# Shaping a minibinder against a fungal stress-response barrel protein

The starting design is a 69-residue minibinder whose three helices and connecting loops sit against a largely helical patch of its target, a stress-response A/B barrel domain-containing protein from Pleosporales. Every structure and binding outcome here is a computer prediction, with no measurement behind it.

Target sequence: MPVFQVAFFKFKADADPAIIQEWLDISKTMPDKVPCVRSLKAGRPLGAYEHMAKGWDLAACVELDSAESATEFHEHPEHIRPRELCQQVCETQQTVSIVFETP

Starting binder: MDKELLKKLKENMKEAKKIMDLISEGKENPNSPKYRKLQKESYELRKELGIPPHTIYDKEKVYDEILKQ

Modelled complex:
Amino acid sequence: MPVFQVAFFKFKADADPAIIQEWLDISKTMPDKVPCVRSLKAGRPLGAYEHMAKGWDLAACVELDSAESATEFHEHPEHIRPRELCQQVCETQQTVSIVFETP
Amino acid sequence: MDKELLKKLKENMKEAKKIMDLISEGKENPNSPKYRKLQKESYELRKELGIPPHTIYDKEKVYDEILKQ
């Protein structure tokens, strides 16, 4: 049964925009590199909706093959570099996520 | 904590590390069936042991603590 992971991130105050862009660019390649990742979408709040974001800087949505796949993705060798970039630019202790199945 | 399951998890992690070293050297495919099978077994063992799935931010620390036991 397919599974989605939705995550919200806050950037560090001194986050380098070039590193943020590199993180987003490499994250978009995960569906091509990791078999259990069906799709990955991520983006900043649209300007018209920024007030609804409640201070979150980025949202990501990952479609996965199964509940096990969330662990497989996060521990995959190709995910090492995205994780390193995330740790450089995000307040990672504040990241929230939900992993869920669709009815 | 179940000692036999923990022993199996420790052996799984040692084998996975050997393959990770080969992957970093370009000698092994990160999507090989052998490696994916080890990751699936690791997930099931951790589930049976009551160890929650690791977040990407805590993974190395949790693995280090398990290997020291």
């Amino acid at each position: 049964m397919p599974v989605f992971q939705v995550a919200f991130f806050k950037f560090k105050a001194d986050a380098d925009p070039a590193i943020i862009q590199e993180w987003l660019d490499i994250s978009k390649t995960m569906p091509d590199k990791v078999p259990c990742v069906r799709s990955l979408k991520a983006g900043r709040p649209l300007g018209a909706y920024e007030h609804m974001a409640k201070g979150w800087d980025l949202a990501a949505c990952v479609e996965l093959d199964s509940a096990e796949s969330a662990t497989e993705f996060h521990e995959h060798p190709e995910h090492i570099r995205p994780r390193e970039l995330c740790q450089q630019v995000c307040e990672t202790q504040q990241t929230v996520s939900i992993v869920f199945e669709t009815p | 904590m179940d000692k036999e399951l923990l022993k199996k998890l420790k052996e799984n992690m040692k084998e996975a590390k050997k393959i990770m070293d080969l992957i970093s050297e370009g000698k092994e495919n990160p999507n090989s069936p052998k490696y994916r099978k080890l990751q699936k077994e690791s997930y099931e063992l951790r589930k049976e042991l009551g160890i929650p799935p690791h977040t990407i931010y805590d993974k190395e620390k949790v693995y280090d603590e398990i290997l020291k036991q």

The binder's Met20 and Ile23 (helix 1), Pro30 (the following loop) and Tyr35 (helix 2) gather around the target's Pro77. Further along helix 2, Tyr43 lies against the target's Glu68 and Thr71, while Arg36 and Arg46 form salt bridges with its Glu72 and Glu75, respectively.

In the binder's second loop, Ile56 meets the target's His74, His79 and Arg83, and Tyr57 rests on its Thr92. The binder's His54 and Lys59 both hydrogen-bond to the target's Glu75.

Each candidate carries replacements in the binder and is compared with the current lead, initially this starting design.

## The first two helices and the loop between them

The first candidate combines Met20→Phe, Pro30→Glu, Arg36→Phe and Arg46→His, and ranks worse. The old residues supplied packing around the target's Pro77 and salt bridges to its Glu72 and Glu75. Trading arginines for phenylalanine and mostly neutral histidine plausibly weakens the attraction to this acidic surface. The model finds no reliable pose, however, and the four replacements cannot be judged separately.

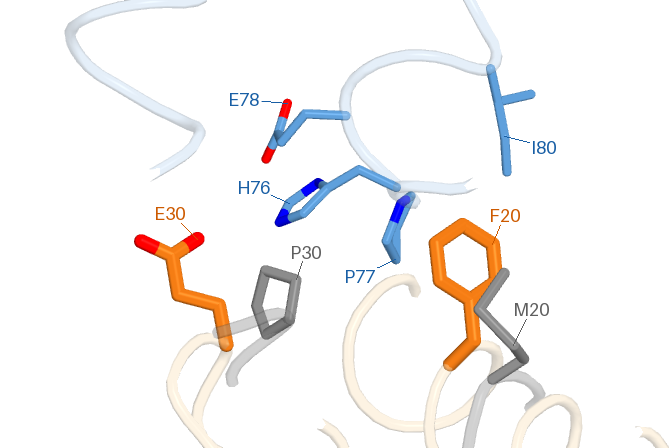
Pro30→Glu and Met20→Phe, overlaid on the earlier pose near the target's His76, Pro77, Glu78 and Ile80, with old side chains gray, new ones orange and target residues blue. In every panel, a dashed line is a polar contact in that particular model; the text counts only contacts that most of the models share.

## The second loop and its flanking helices

Glu60→Arg, in helix 3, also ranks worse than the starting design. The glutamate has no consistent contact with the target, and with arginine the binder's placement becomes uncertain, so the contacts offer no explanation.

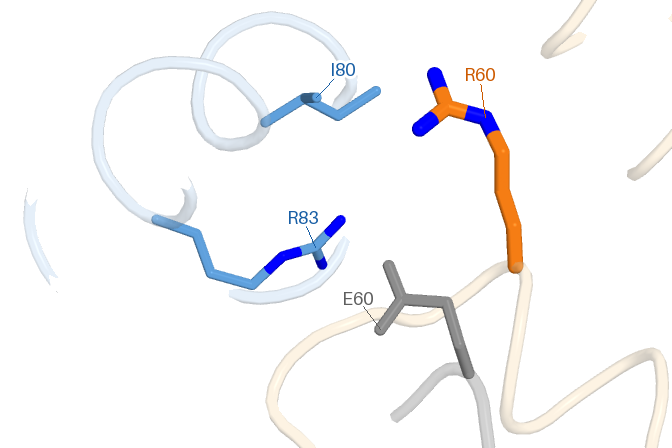
Glu60→Arg, overlaid on the earlier pose beside the target's Ile80 and Arg83.

Together, Gln39→Phe, Ile56→Pro, Tyr57→Asp and Lys59→Ala rank better, and this candidate becomes the current lead. Where Gln39 only grazed the target's Glu75, Phe39 lies across its Glu68, Thr71 and Glu72. Even acidic side chains have carbon stems on which a ring can rest.

Pro56 keeps only the contact with the target's His74, though proline may stiffen the loop. Asp57 stays against the target's Thr92 and adds a hydrogen bond to it. Ala59 gives up the lysine's hold on the target's Glu75, whose backbone now bonds to the binder's Tyr35. Which replacement matters most is unresolved.

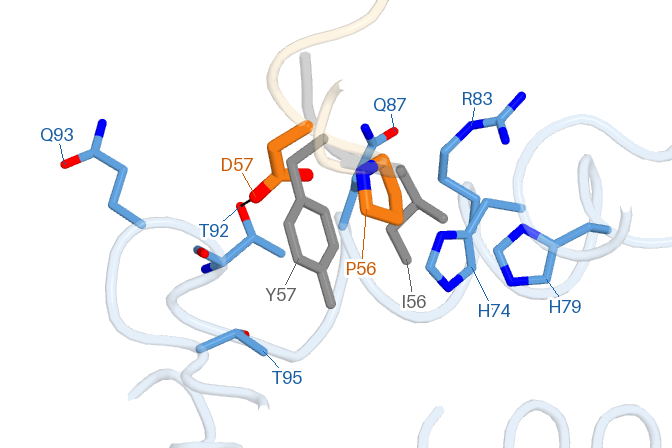
Tyr57→Asp and Ile56→Pro, with target residues including His74, His79, Arg83 and Thr92.

With Asp57→Asn, the ranking is about the same, and the lead keeps its aspartate. Asparagine still sits against the target's Thr92 but directs its hydrogen bond to the target's Gln87. In this setting, a small polar side chain seems to serve with or without a charge.

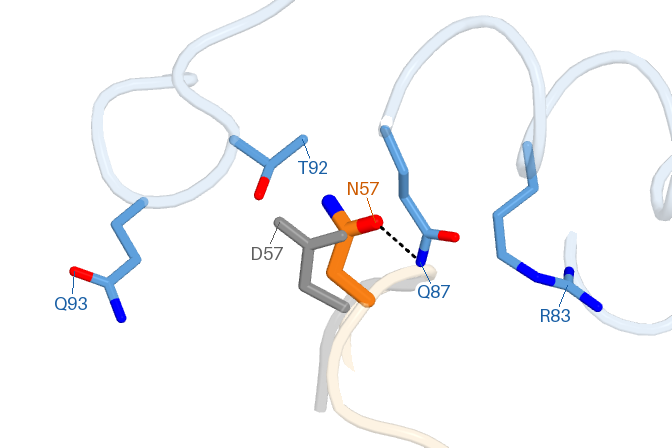
Asp57→Asn among the target's Arg83, Gln87, Thr92 and Gln93.

Glu60→Arg, now made on the current lead, ranks better and is carried forward. Unlike the uninvolved glutamate, Arg60 comes close to the target's Arg83, a pairing of like charges that hardly explains a gain. Changes elsewhere may count for more: the binder's Ala59 settles against the target's His74 and Glu75, and its Arg36 regains the target's Pro35, although its Asn31 loses hydrogen bonds. The same replacement hurt the starting design, so its value evidently depends on the surrounding residues.

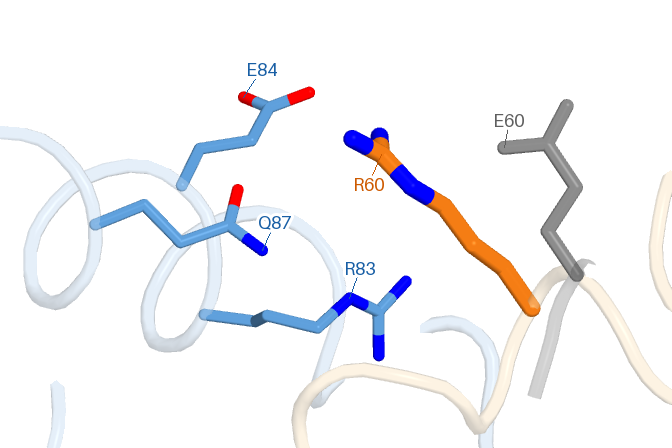
Glu60→Arg near the target's Arg83, Glu84 and Gln87, with the old binder overlaid on the new pose.

The trio Met20→Val, Asp57→Ala and Ala59→Gly ranks far worse. Each shortens a side chain, and each firm contact fades to a glancing one: position 20 with the target's Pro77, position 57 with its Thr92, and position 59 with its Glu75, while the His74 contact disappears. Lost packing is a likely cause, and glycine may also loosen helix 3.

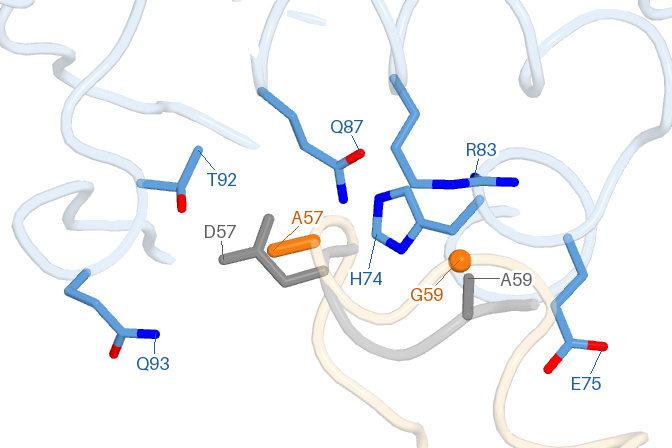
Asp57→Ala and Ala59→Gly, with target residues including His74, Glu75, Arg83 and Thr92.

## The face of helix 2

Combining Phe39→Leu, Lys40→Phe and Asp57→Asn gives a candidate that ranks far worse, with no dependable pose. Leucine lacks the flat ring that covered the target's Glu68, Thr71 and Glu72, and phenylalanine at 40 removes a positive charge that skimmed the target's Glu68. Since Asn57 was tolerated in an earlier lead, suspicion falls on the helix 2 pair, without proof.

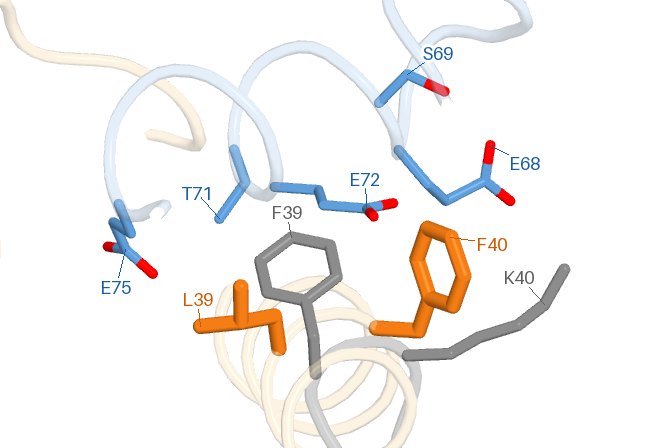
Phe39→Leu and Lys40→Phe beside the target's Glu68, Ser69, Thr71, Glu72 and Glu75.

Glu44→Ala leaves the ranking essentially unchanged and is not adopted. Neither side chain makes lasting contact with the target, so although the position is on helix 2, it appears to contribute little.

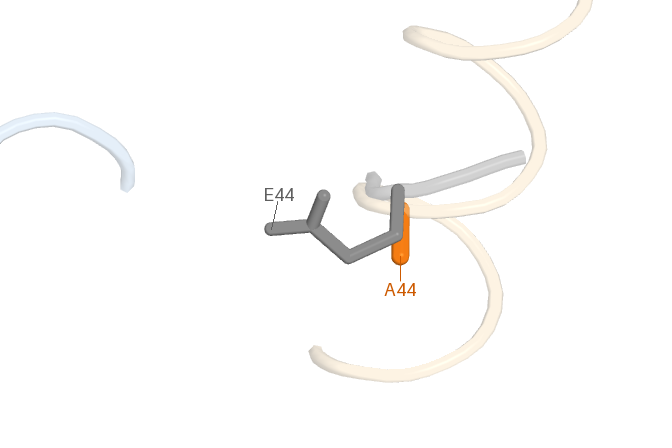
Glu44→Ala, with no target residue close enough to be drawn.

Phe39→Tyr adds just a hydroxyl group, and it ranks far worse. The tyrosine hydrogen-bonds to the target's Thr71, Glu75 and the backbone of Glu72, but the ring no longer covers Glu68, and the binder's Tyr43 loses its contact with the target's Thr71. The hydroxyl may be pulling the aromatic pair out of a better arrangement. Polar groups must also shed water to pair up, so new hydrogen bonds need not bring a net gain.

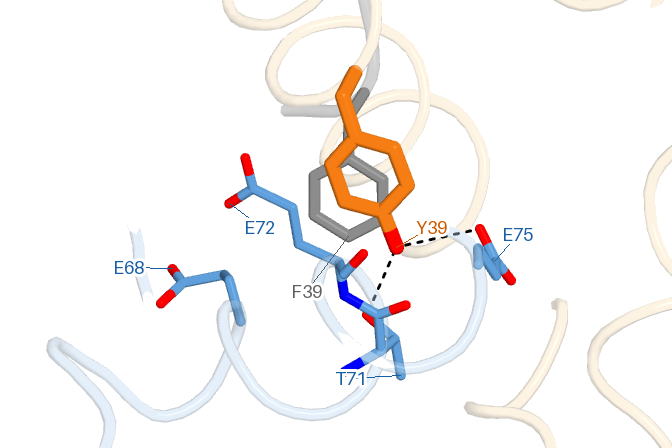
Phe39→Tyr with the target's Glu68, Thr71, Glu72 and Glu75.

## Around the target's Glu68 to Pro77

A candidate carrying Ile23→Val, Pro30→Tyr and Arg46→Met ranks far worse. In the lead, Ile23 rests on the target's Pro77, Pro30 touches its Glu78 and bonds through the backbone to its His76, and Arg46 pairs with its Glu75. Methionine cannot form that salt bridge, and tyrosine could reshape the loop, but without a trustworthy pose these remain guesses.

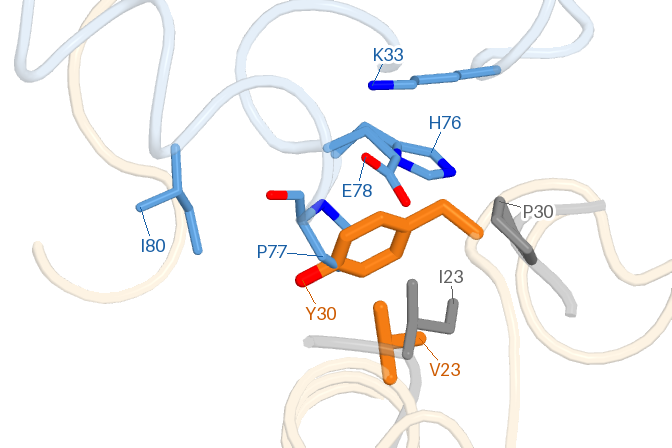
Pro30→Tyr and Ile23→Val, overlaid on the earlier pose near target residues including His76, Pro77 and Glu78.

Phe39→Leu, Tyr43→Ala and Pro56→Asp likewise rank far worse, and the binder finds no convincing position. The set removes both rings lying over the target's Glu68 and Thr71, and puts a flexible, charged residue where proline met the target's His74. Losing so much packing surface could account for the result, though no one replacement is isolated.

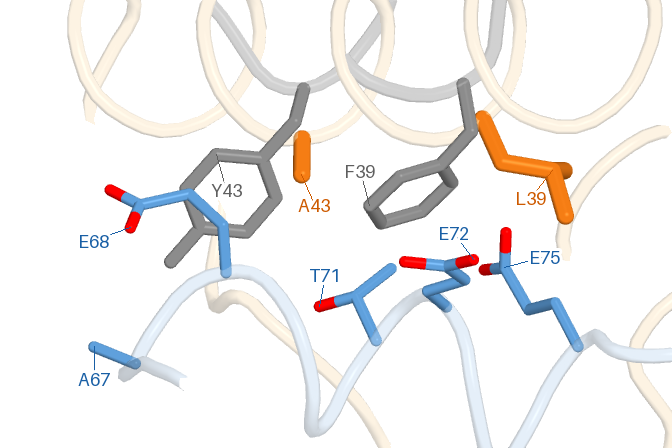
Phe39→Leu and Tyr43→Ala with the target's Ala67, Glu68, Thr71, Glu72 and Glu75.

In helix 3, Val62→Ala ranks worse. Valine only brushes the target's Glu75, and alanine loses even that. The larger changes are nearby: the binder's Ala59 leaves the target's His74 and its Tyr63 loses a hydrogen bond to the target's Glu75, while the binder's His54 moves in on both. Val62 may therefore help by holding its neighbors in place.

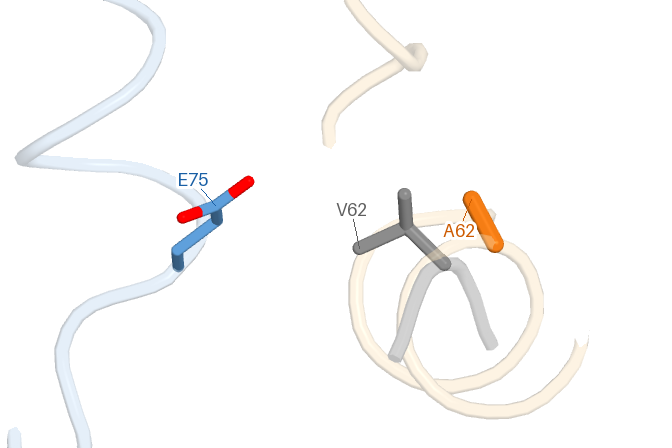
Val62→Ala beside the target's Glu75.

The next candidate, with Tyr35→Phe, Arg46→Lys, Pro56→Trp and Val62→Ile, ranks far worse. Tyr35 and Val62 were only lightly engaged with the target, whereas Arg46 paired with its Glu75 and Pro56 sat against its His74. Tryptophan could crowd that loop, and lysine keeps arginine's charge without its reach or forked tip. The pose is too uncertain to test either idea.

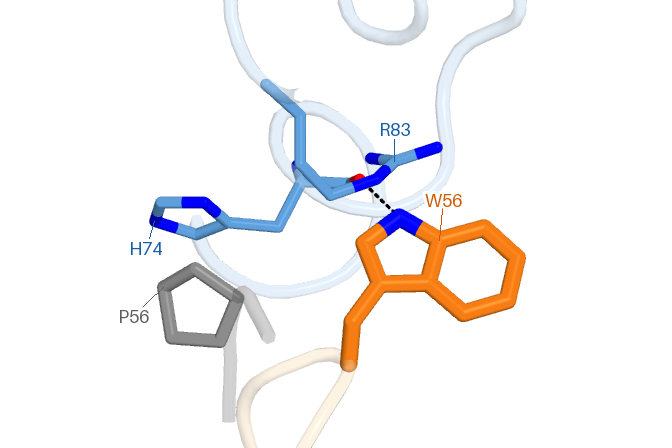
Pro56→Trp near the target's His74 and Arg83.

## The rim and the contacts beside it

Ser24→Ala, Asn29→Ala and His54→Lys together rank far better, and all three enter the current lead. Their direct contacts say little about why. Position 24 still only skims the target's Pro77, losing a faint touch on its Ile80, and positions 29 and 54 have no persistent target contact before or after.

Other binder residues gain: Tyr35 rests on the target's His76, Asp57 hydrogen-bonds to its Gln87, and Arg60 bonds to the backbone of its Glu75. Alanine may steady helix 1, and lysine adds positive charge facing a broadly acidic patch, but both are inferences about replacements made only as a group.

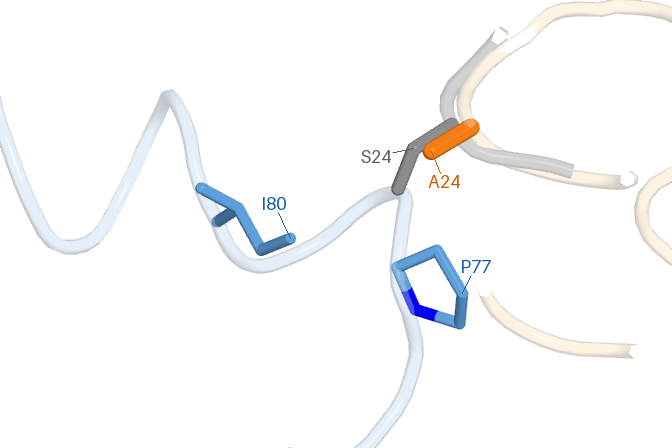
Ser24→Ala beside the target's Pro77 and Ile80.

With Arg36→Lys, Arg46→Lys, Pro56→Glu and Asp57→Tyr, the design ranks far worse and has no reliable placement. The arginines formed salt bridges to the target's Glu72 and Glu75, and Pro56 met its His74. Asp57 by now pairs with the target's Arg83 and hydrogen-bonds to its Gln87 and Thr92, a network that bulky, uncharged tyrosine is unlikely to reproduce. Any of these replacements could contribute.

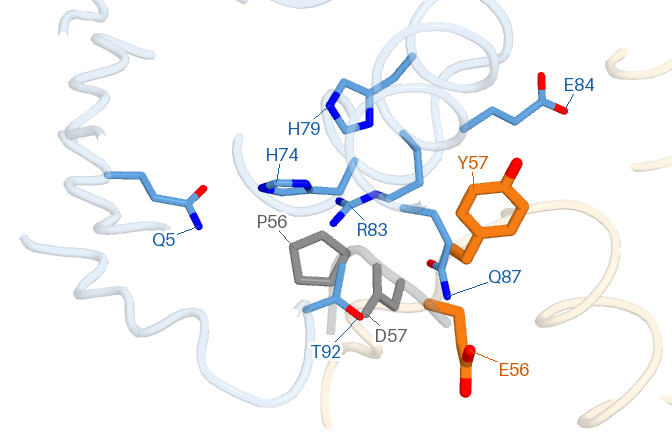
Asp57→Tyr and Pro56→Glu, with target residues including His74, Arg83, Gln87 and Thr92.

On its own, Ile23→Val ranks worse. Valine still touches the target's Pro77, but the binder's Pro30 and Tyr35 lose their contacts with the target's His76, which bonds to the binder's Asn31 instead. The binder's Glu44 also drifts near the like-charged Glu68 of the target. Removing one methyl group seems enough to shift how the binder sits.

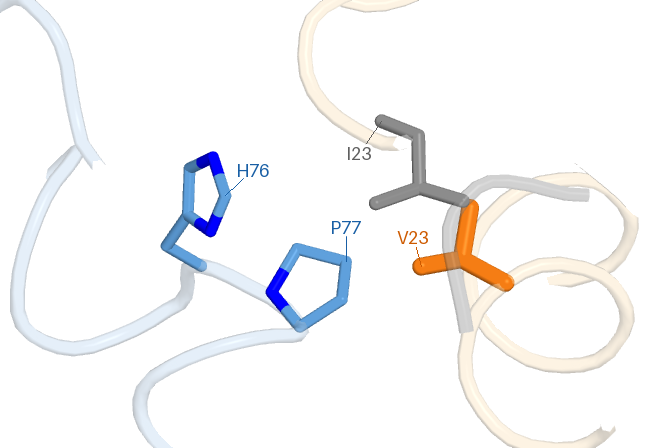
Ile23→Val next to the target's His76 and Pro77.

## The whole interface

The best design overall carries Ser24→Ala, Asn29→Ala, Gln39→Phe, His54→Lys, Ile56→Pro, Tyr57→Asp, Lys59→Ala and Glu60→Arg. It ranks far better than the start, and its interface is predicted with confidence.

Final binder: MDKELLKKLKENMKEAKKIMDLIAEGKEAPNSPKYRKLFKESYELRKELGIPPKTPDDARKVYDEILKQ

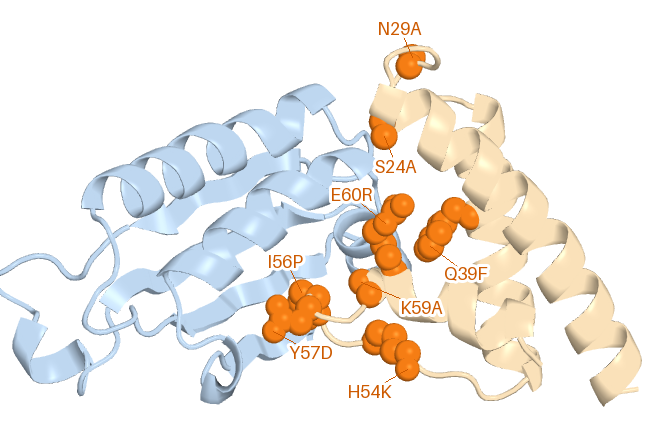
The final complex, with the target pale blue, the binder pale orange and side chains that differ from the start shown as orange spheres.

The predictions favor a binder that covers the target's Glu68, Thr71 and Glu72 with aromatic rings at positions 39 and 43, and meets its Glu72 and Glu75 with arginines at 36 and 46. Around the target's His76 and Pro77, they favor the nonpolar Met20, Ile23 and Pro30, supported by Tyr35. Most of these preferences come from grouped replacements; those for Phe39 over tyrosine and Ile23 over valine were tested singly.

On the other side, the favored binder places compact Pro56 and Ala59 against the target's His74, and a small polar residue at 57 by its Arg83, Gln87 and Thr92. Arg60 and Tyr63 hydrogen-bond to the target's Glu75, with Arg60 helping only after the reworking of positions 39, 56, 57 and 59. Ala24, Ala29 and Lys54 are worth keeping as a set.

The predictions argue against adding a hydroxyl at 39, trimming the side chains at 23 or 62, and exchanging several established packing or salt-bridge residues at once.